# Mutating an antibody Fv against Q9YH85

The target was a segment of the protein with UniProt accession Q9YH85. Its binding site spanned strands and neighboring loops, where aromatic side chains lay among charged ones.

Target sequence: ASCIVSGYGHYLTFDGFSFDFQSSCALVLCTTIHGACERSDTFPTFTVTVTAKNEDRDTSLACVVKQVEVEVFNYYIVIHRAYKYTVMINNERLYLPLKLGQGKVNIFAFGFHIVVETDFGLKVVYDWKTFLSVTIPRSFQNLTYGLCGRYNGNPDDDLVAAGGTPRFGVTDFVQSWAKRDTFCR

Starting antibody Fv: VH: QVQLVQSGAEVKKPGSSVKVSCKASGGTFSSYFMSWVRQAPGQGLEWIGGIIPSWGYANYNAKFQGRVTITVDKSTTTAYMELSSLRSEDTAVYFCARESGRSYSWGMDVWGQGTTVTVSS VL: DIQMTQSPSSLSASVGDRVTITCKASQSIDSYVAWYQQKPGKAPKFLIYAASSLQSGVPDRFSGSGSGTDFTLTISSLQPEDFATYFCQQSYDSPYTFGQGTKLEIK

The predicted pose of the binder on its target:
């Protein structure tokens, strides 16, 4: 299943729920790391974070995806639109293509997109502008949290806040998944 | 071997629409980046847009935004390009082309044979 | 949009000659350039990607070079089958754009 972020702050969850929200915060799109439970040894853990910004226009209605972060295995990968076809890996800037951990993570250009793929089926596609897609295999059903929802076939429960509390409005939901919320909207 | 086979030539009147098909065989269709490129008689090449079938997301050249729709049917491994509100300057050969699902190619390495679209009153 | 300016628009050369075709981008595009060969009535054929990498099956008399804004396709010893029109294309950003083409005629 795929979760999609598109221009003007449009989100489509794994379960097909859509909502609109414009924020400059770094927001957790999809994570397997949540709550008090320890990490599972039966599946890999990861987190995908998106940061949007009004970079190419004067209005708050125009949003681009400025930055995508992927944390997986021992790698902290930062993709920033200002540095096309390069990525930061653990604070070192590297040029594409990259093969990490003997193929555990592959990062490459595909058309005018950047792709991050893992050996367990996580796939992140970003066009350096307004389109971001996160794809996960079916084996992650009910194992994910964040703005992309729960991946449980029910779009009505996708608005679960970071603390696992009952669903509330879109603003509260999105803010609960913000990594940097002191000065961001 | 990957092959792209396009639908046959079309003659259209101004203001109408055309839908060209591009059937892929061989390889992994869902992972291609499928592009549509046109070439007016005696002219160069112009990119219309593209789509990755696994995501269904189409990207368009702004010149054609609002007049073009690119879609796929994964069950038949076929890509489609529909251009509406046709004008005489849309007379061209329309190609589909793919970029490989192999990780490091930046170019369209397999092309369809082309579909001639003629727009005349 | 990134403009790709190709020169010359046409040229004539003899078998065995060395030919150079240039392509200039309106902004830096690193090495995200491809070259295509097109014969009359045919679809383009992919020759070079990433400015200098030869596609599988392309003879080594073809080479590409350049980075940033200035790119070159070279055919080191022309063969009769090299008669064609050649196009550069940037793959750095959407929309993809092509040079105007260079028609190469063999005497």
């Amino acid at each position: 299943a795929s979760c999609i972020v598109s221009g003007y702050g449009h989100y489509l969850t794994f379960d097909g729920f859509s909502f609109d929200f414009q924020s400059s915060c770094a927001l957790v799109l999809c994570t397997t790391i949540h709550g008090a439970c320890e990490r599972s040894d039966t599946f890999p853990t990861f987190t995908v974070t998106v940061t949007a910004k009004n970079e190419d226009r004067d209005t708050s209605l125009a949003c681009v995806v400025k930055q995508v972060e992927v944390e997986v295995f021992n790698y902290y990968i930062v993709i920033h639109r200002a540095y096309k076809y390069t990525v930061m890996i653990n604070n070192e800037r590297l040029y594409l293509p990259l093969k990490l951990g003997q193929g555990k993570v592959n990062i490459f250009a595909f058309g005018f997109h950047i792709v991050v793929e893992t050996d367990f089926g996580l796939k992140v596609v970003y066009d350096w502008k307004t389109f971001l897609s996160v794809t996960i295999p079916r084996s992650f059903q009910n194992l994910t949290y964040g703005l992309c929802g729960r991946y449980n076939g029910n779009p009505d429960d996708d608005l679960v806040a970071a603390g696992g509390t009952p669903r509330f409005g879109v603003t509260d939901f999105v803010q609960s998944w913000a990594k940097r919320d002191t000065f961001c909207r | 071997q990957v092959q792209l086979v396009q639908s046959g030539a079309e003659v259209k009147k101004p203001g109408s629409s055309v839908k060209v098909s591009c059937k892929a065989s061989g390889g992994t269709f869902s992972s291609y980046f499928m592009s549509w490129v046109r070439q007016a008689p005696g002219q160069g090449l112009e990119w219309i847009g593209g789509i990755i079938p696994s995501w269904g997301y189409a990207n368009y050249n702004a010149k054609f935004q609002g007049r073009v729709t690119i879609t796929v049917d994964k069950s038949t491994t076929t890509a489609y390009m529909e251009l509406s509100s046709l004008r005489s300057e849309d007379t061209a050969v329309y190609f589909c082309a793919r970029e490989s699902g192999r990780s490091y190619s930046w170019g369209m390495d397999v092309w369809g044979q082309g579909t001639t679209v003629t727009v005349s009153s | 949009d990134i403009q790709m300016t190709q020169s010359p628009s046409s040229l004539s050369a003899s078998v065995g000659d060395r030919v150079t075709i240039t392509c200039k981008a309106s902004q830096s595009i690193d090495s995200y350039v491809a070259w295509y060969q097109q014969k009359p009535g045919k679809a383009p054929k992919f020759l070079i990607y990433a400015a200098s990498s030869l596609q599988s099956g392309v003879p080594d008399r073809f080479s590409g070079s350049g980075s940033g804004t200035d790119f070159t396709l070279t055919i080191s010893s022309l063969q009769p089958e090299d008669f064609a029109t050649y196009f550069c294309q940037q793959s750095y950003d959407s929309p993809y754009t092509f040079g105007q083409g260079t028609k190469l005629e063999i005497k």

All structures and binding outcomes described here were predicted by computation, and none was measured in an assay. Numbering runs sequentially along each chain and follows no antibody scheme. Binder residues are labelled VH or VL, and all others are the target's.

At the start, VH Phe33 and VH Ile52 rested against target Phe110, while both chains surrounded Phe112. The light chain's third complementarity-determining region (CDR-L3) also met Lys84 and Tyr85.

Candidate 1. VH Ser54Glu + VH Trp55Phe + VL Asp30Tyr was predicted to leave binding about unchanged. In CDR-H2, the glutamate formed a salt bridge with target Lys123. The phenylalanine kept contact with Val125 and reached Phe131 but, lacking a ring NH, lost tryptophan's hydrogen bond to Thr135. The CDR-L1 tyrosine met Tyr95. Gains and losses may have cancelled, and the starting design was retained.

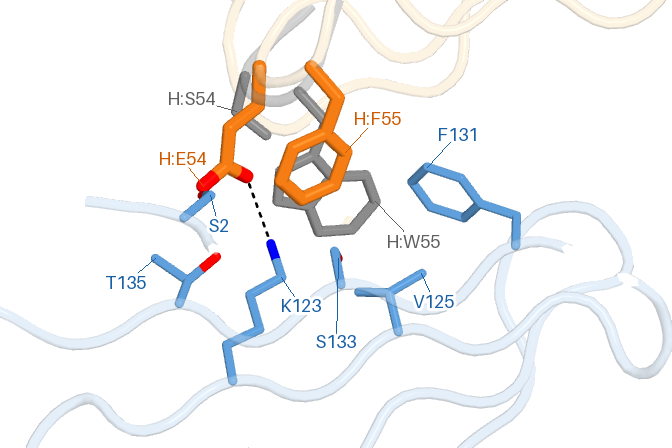
VH Trp55Phe and VH Ser54Glu near target Lys123, Val125, Phe131 and Thr135, with old side chains gray, new ones orange and target residues blue. Only one of the repeated predictions is pictured each time, with dashes for its possible hydrogen bonds; the text counts only contacts that most of the models share.

Candidate 2. VH Trp55Phe + VH Ser100Pro + VL Ser94Asn was neither favored nor disfavored by the calculation. The smaller ring still lay against target Lys123 and Val125, and the CDR-H3 proline only grazed Phe110, as serine had. The CDR-L3 asparagine stayed against Phe112, but a backbone hydrogen bond to Lys129 disappeared. Nothing was carried forward.

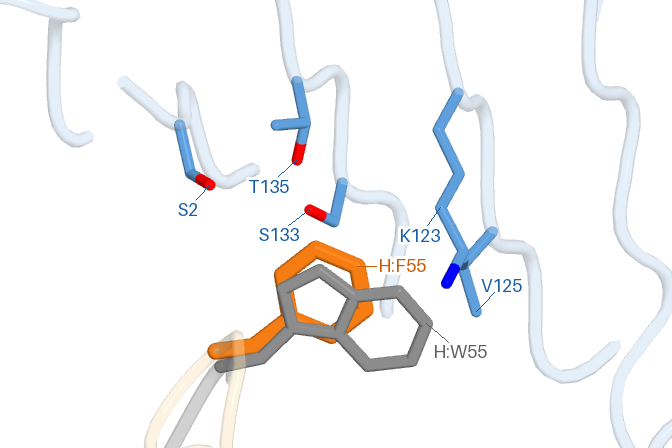
VH Trp55Phe beside target Lys123, Val125, Ser133 and Thr135.

Candidate 3. VH Ser35Asn + VH Trp55Phe + VH Asn59Arg was expected to make little difference to affinity. The long CDR-H2 arginine preserved contact with target Phe112, adding a salt bridge to Asp127 and a hydrogen bond to His113. The phenylalanine again gave up the Thr135 bond, and VH position 35 remained without steady contact. The added interactions brought no clear net benefit, so the starting design stayed.

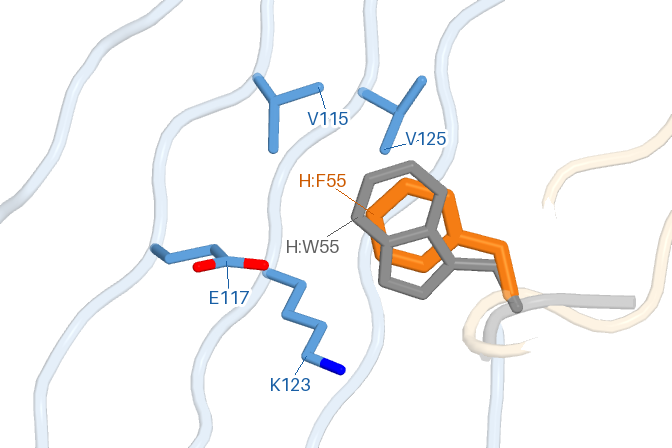
VH Trp55Phe near target Lys123 and Val125, with the old binder overlaid on the new pose.

Candidate 4. VH Gly27Tyr + VH Ser100Pro + VH Ser105Pro was predicted to boost binding and became the best design so far. In CDR-H3, VH Ser105 had only brushed the target, whereas proline nestled against Tyr85, Gly111 and Phe112. Nearby, VH Arg102 gained a backbone-to-backbone hydrogen bond with Ala109. VH Pro100 made marginal contact, and VH Tyr27 in CDR-H1 made no steady contact. Proline restricts the backbone and offers a nonpolar ring, so it may have both shaped the loop and filled space, although no mutation was isolated.

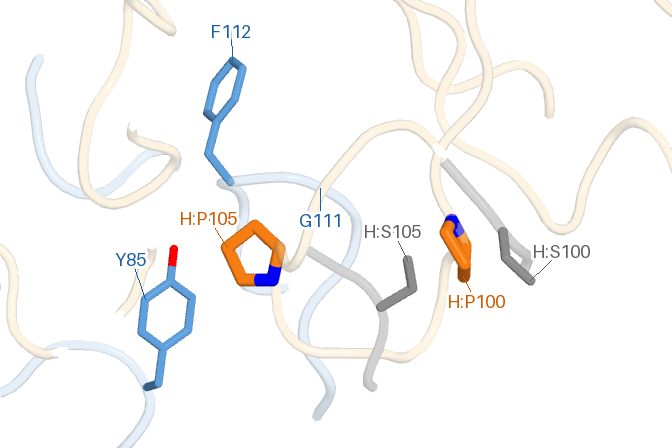
VH Ser105Pro and VH Ser100Pro near target Tyr85, Gly111 and Phe112, with the old binder overlaid on the new pose.

Candidate 5. VH Tyr57Trp + VH Pro105Ile + VL Ser94Tyr was expected to reduce affinity sharply and was discarded. VH Tyr57 in CDR-H2 had leaned on target Ile4 and Phe131, and the other two residues had both touched Phe112. No reliable pose emerged, so the new contacts were unknown. All three side chains grew, making crowding a plausible but unproven cause.

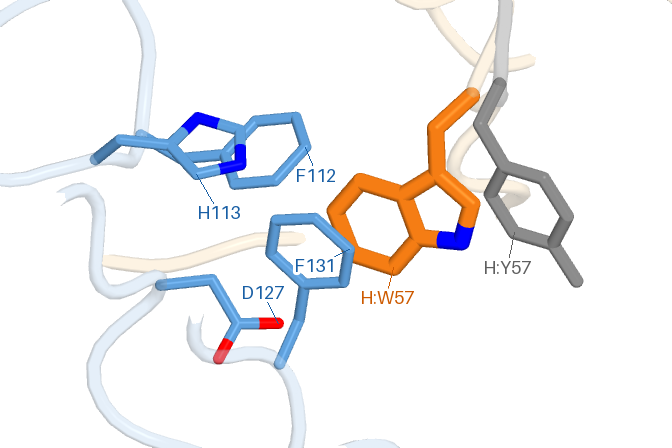
VH Tyr57Trp near target Phe112, His113, Asp127 and Phe131, with the old binder overlaid on the new pose.

Candidate 6. VH Ser54Glu + VH Trp106Tyr + VL Ser94Asn was favored by the calculation, and all three mutations were kept. The contacts did not explain why. The glutamate sat near the like-charged target Glu117, and neither aromatic at VH position 106 in CDR-H3 made steady contact. The asparagine held on to Phe112 but lost the backbone bond to Lys129.

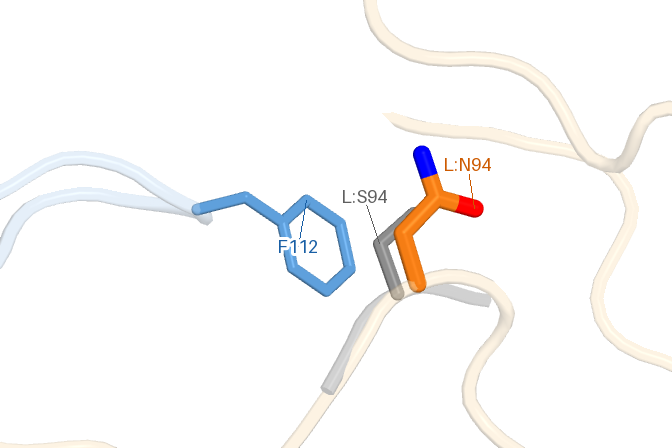
VL Ser94Asn beside target Phe112, with the old binder overlaid on the new pose.

Candidate 7. VH Ser31Asp + VH Trp55Phe + VH Tyr104Trp was predicted to be harmless but no advance on candidate 6, which remained the best design so far. The CDR-H3 tryptophan settled onto target Pro97, which tyrosine had only skimmed. VH position 55 exchanged Phe110 and Val115 for Lys123 and Val125, and VH Glu54 paired with Lys123. The CDR-H1 aspartate, like serine, hardly reached Phe110.

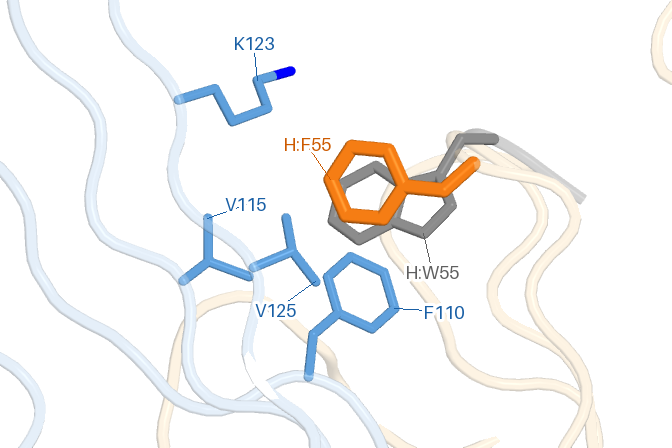
VH Trp55Phe among target Phe110, Val115, Lys123 and Val125.

Candidate 8. VH Ser31Asp + VH Trp55Phe + VL Asp30Tyr left predicted affinity about level and was not adopted. The VL tyrosine lost aspartate's hydrogen bond to target Tyr95 and found no steady replacement. The phenylalanine touched Val115 and Val125, while VH Asp31 stayed peripheral. A salt bridge from VH Glu54 to Lys123 may have offset the lost bond.

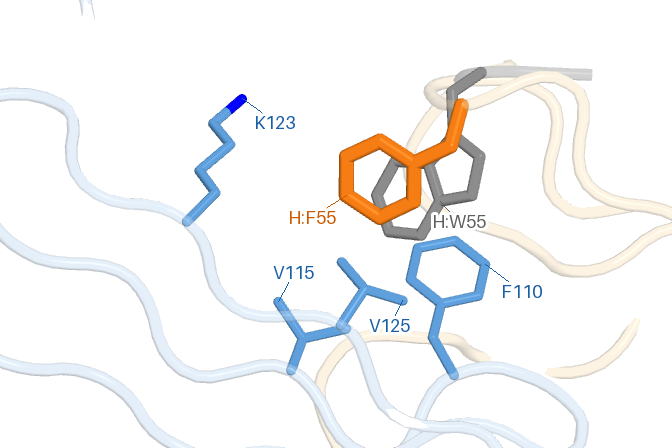
VH Trp55Phe with target Phe110, Val115, Lys123 and Val125.

Candidate 9. VL Asp93Val alone was expected neither to enhance nor to reduce affinity, and it was not kept. In CDR-L3, a salt bridge with target Lys84 gave way to nonpolar contact with the same lysine, and VL Tyr92 lost its backbone bond to that residue. The charge pair thus appeared dispensable, perhaps because water competes well for surface charges.

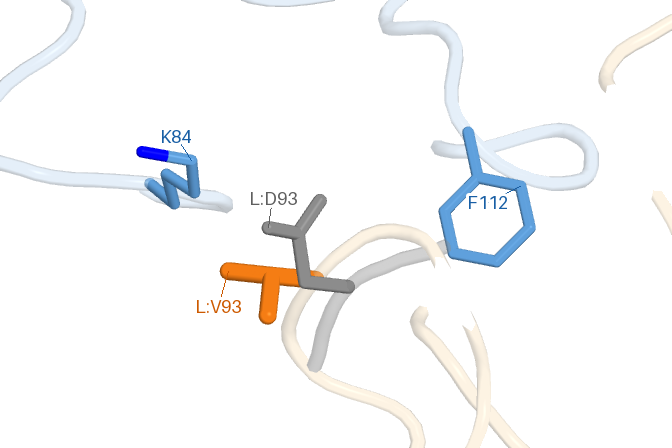
VL Asp93Val near target Lys84 and Phe112.

Candidate 10. With VH Trp55Phe + VL Val33Leu + VL Ala34Asn, predicted binding hardly moved, and candidate 6 stood. Neither CDR-L1 position engaged the target steadily before or after. The phenylalanine retained Val115 and traded Phe110 for Lys123, which again paired with VH Glu54.

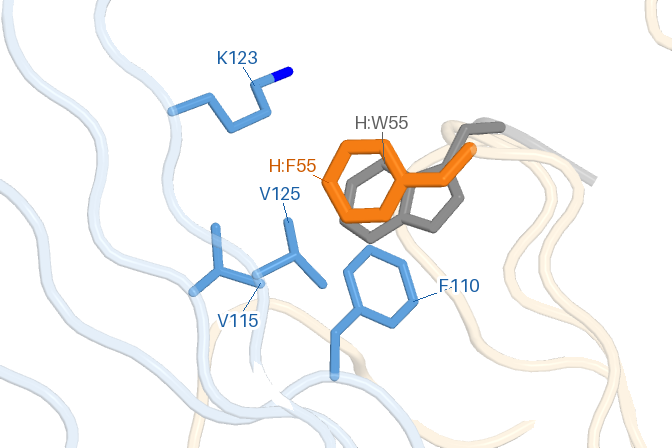
VH Trp55Phe alongside target Phe110, Val115, Lys123 and Val125.

Candidate 11. VH Ser103Val + VL Ser91Leu was predicted to be neither helpful nor harmful and was set aside. The CDR-H3 valine added contact with target Pro97 and preserved the main-chain hydrogen bond to Ala109, a bond that uses no side-chain atoms. The CDR-L3 leucine, despite its size, touched Tyr85 as lightly as serine had.

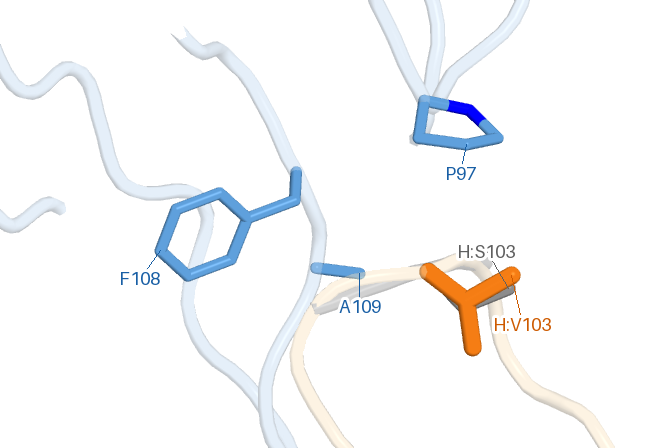
VH Ser103Val near target Pro97, Phe108 and Ala109.

Candidate 12. VH Ala58Thr + VH Ser103Thr was expected to enhance affinity, making this the best design so far. Direct contacts changed little: VH Thr58 in CDR-H2 just reached target His113, and VH Thr103 maintained the Ala109 bond. However, VH Asn59 gained hydrogen bonds to His113 and the Phe112 backbone, and VH Trp55 reached Phe108, although VH Phe33 left Phe112. The branched threonines may have repositioned their neighbors, but their contributions could not be separated.

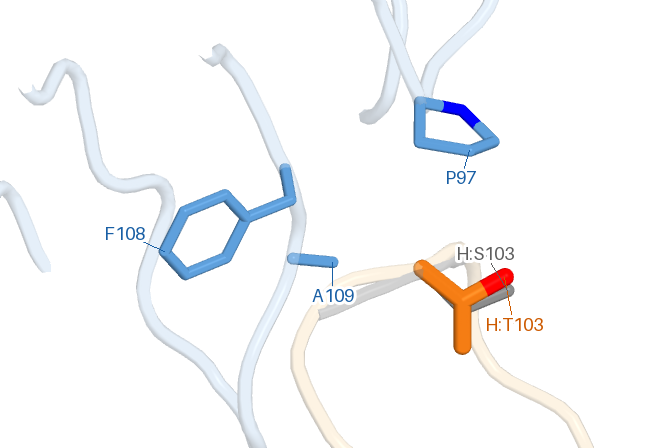
VH Ser103Thr near target Pro97, Phe108 and Ala109.

Candidate 13. VH Phe33Trp + VH Asn59Ile + VL Asp30Phe was strongly disfavored by the calculation and was dropped. The complex could not be modelled with confidence. Isoleucine and phenylalanine could not supply the side-chain hydrogen bonds previously made to target Phe112, His113 and Tyr95, and tryptophan in CDR-H1 may have crowded Phe110 and Gly111. Earlier replacements at VH position 59 and VL position 30 had been tolerated, so lost bonds alone were an uncertain explanation.

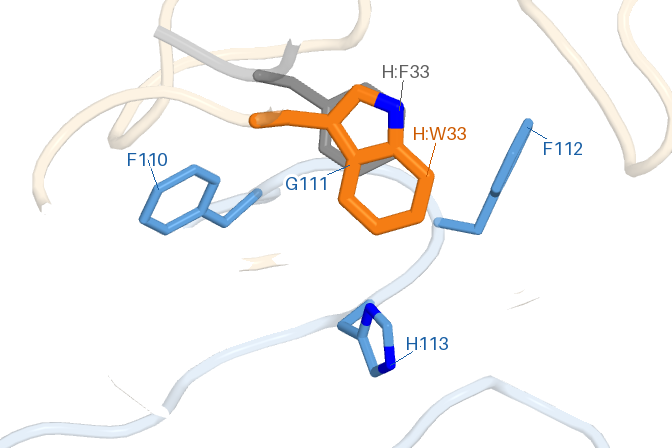
VH Phe33Trp near target Phe110, Gly111, Phe112 and His113.

Candidate 14. VH Trp55Gln alone was predicted to be harmless, with no gain to carry forward. Tryptophan had covered target Phe108, Phe110, Val115 and Lys123, whereas glutamine merely grazed Lys123. VH Asn59 lost its hydrogen bonds, but VH Glu54 paired with Lys123 and VH Phe33 returned to Phe112. Such rearrangement may have compensated for the missing ring.

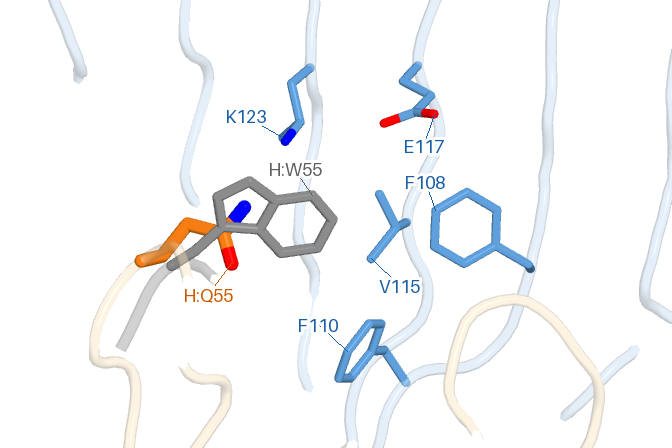
VH Trp55Gln among target Phe108, Phe110, Val115, Glu117 and Lys123.

Candidate 12 was the best design overall, with a confidently modelled interface and a large predicted improvement over the start. It carried VH Gly27Tyr + VH Ser54Glu + VH Ala58Thr + VH Ser100Pro + VH Ser103Thr + VH Ser105Pro + VH Trp106Tyr + VL Ser94Asn.

Final sequence: VH: QVQLVQSGAEVKKPGSSVKVSCKASGYTFSSYFMSWVRQAPGQGLEWIGGIIPEWGYTNYNAKFQGRVTITVDKSTTTAYMELSSLRSEDTAVYFCAREPGRTYPYGMDVWGQGTTVTVSS VL: DIQMTQSPSSLSASVGDRVTITCKASQSIDSYVAWYQQKPGKAPKFLIYAASSLQSGVPDRFSGSGSGTDFTLTISSLQPEDFATYFCQQSYDNPYTFGQGTKLEIK

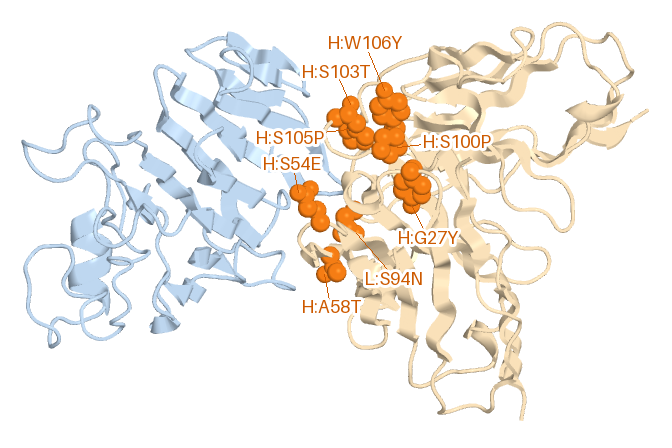
The final complex, with the target pale blue, the binder pale orange and side chains that differ from the start as orange spheres.

The predictions favored a binder that covered the target's Phe108 to His113 stretch with aromatic and nonpolar side chains: VH Phe33 and VH Ile52 on Phe110, VH Trp47 and VL Tyr96 on Phe112, and VH Tyr57 on His113 and nearby Phe131. Target Tyr85 was met by VL Tyr32, VL Tyr92 and the compact VH Pro105. The favored design also had a hydrogen-bonding side chain at VH position 59, a CDR-H3 backbone paired with Ala109, and a positive VH Arg102 opposite Glu117.

The calculations were tolerant at VH position 55 and VL position 93, where neither the large ring nor the negative charge was required, and extra salt bridges did not reliably help. They argued against combining bulkier or more hydrophobic replacements around Phe110 and Phe112, as tried at VH positions 33, 57, 59 and 105 and VL position 94, although none of those mutations could be blamed alone.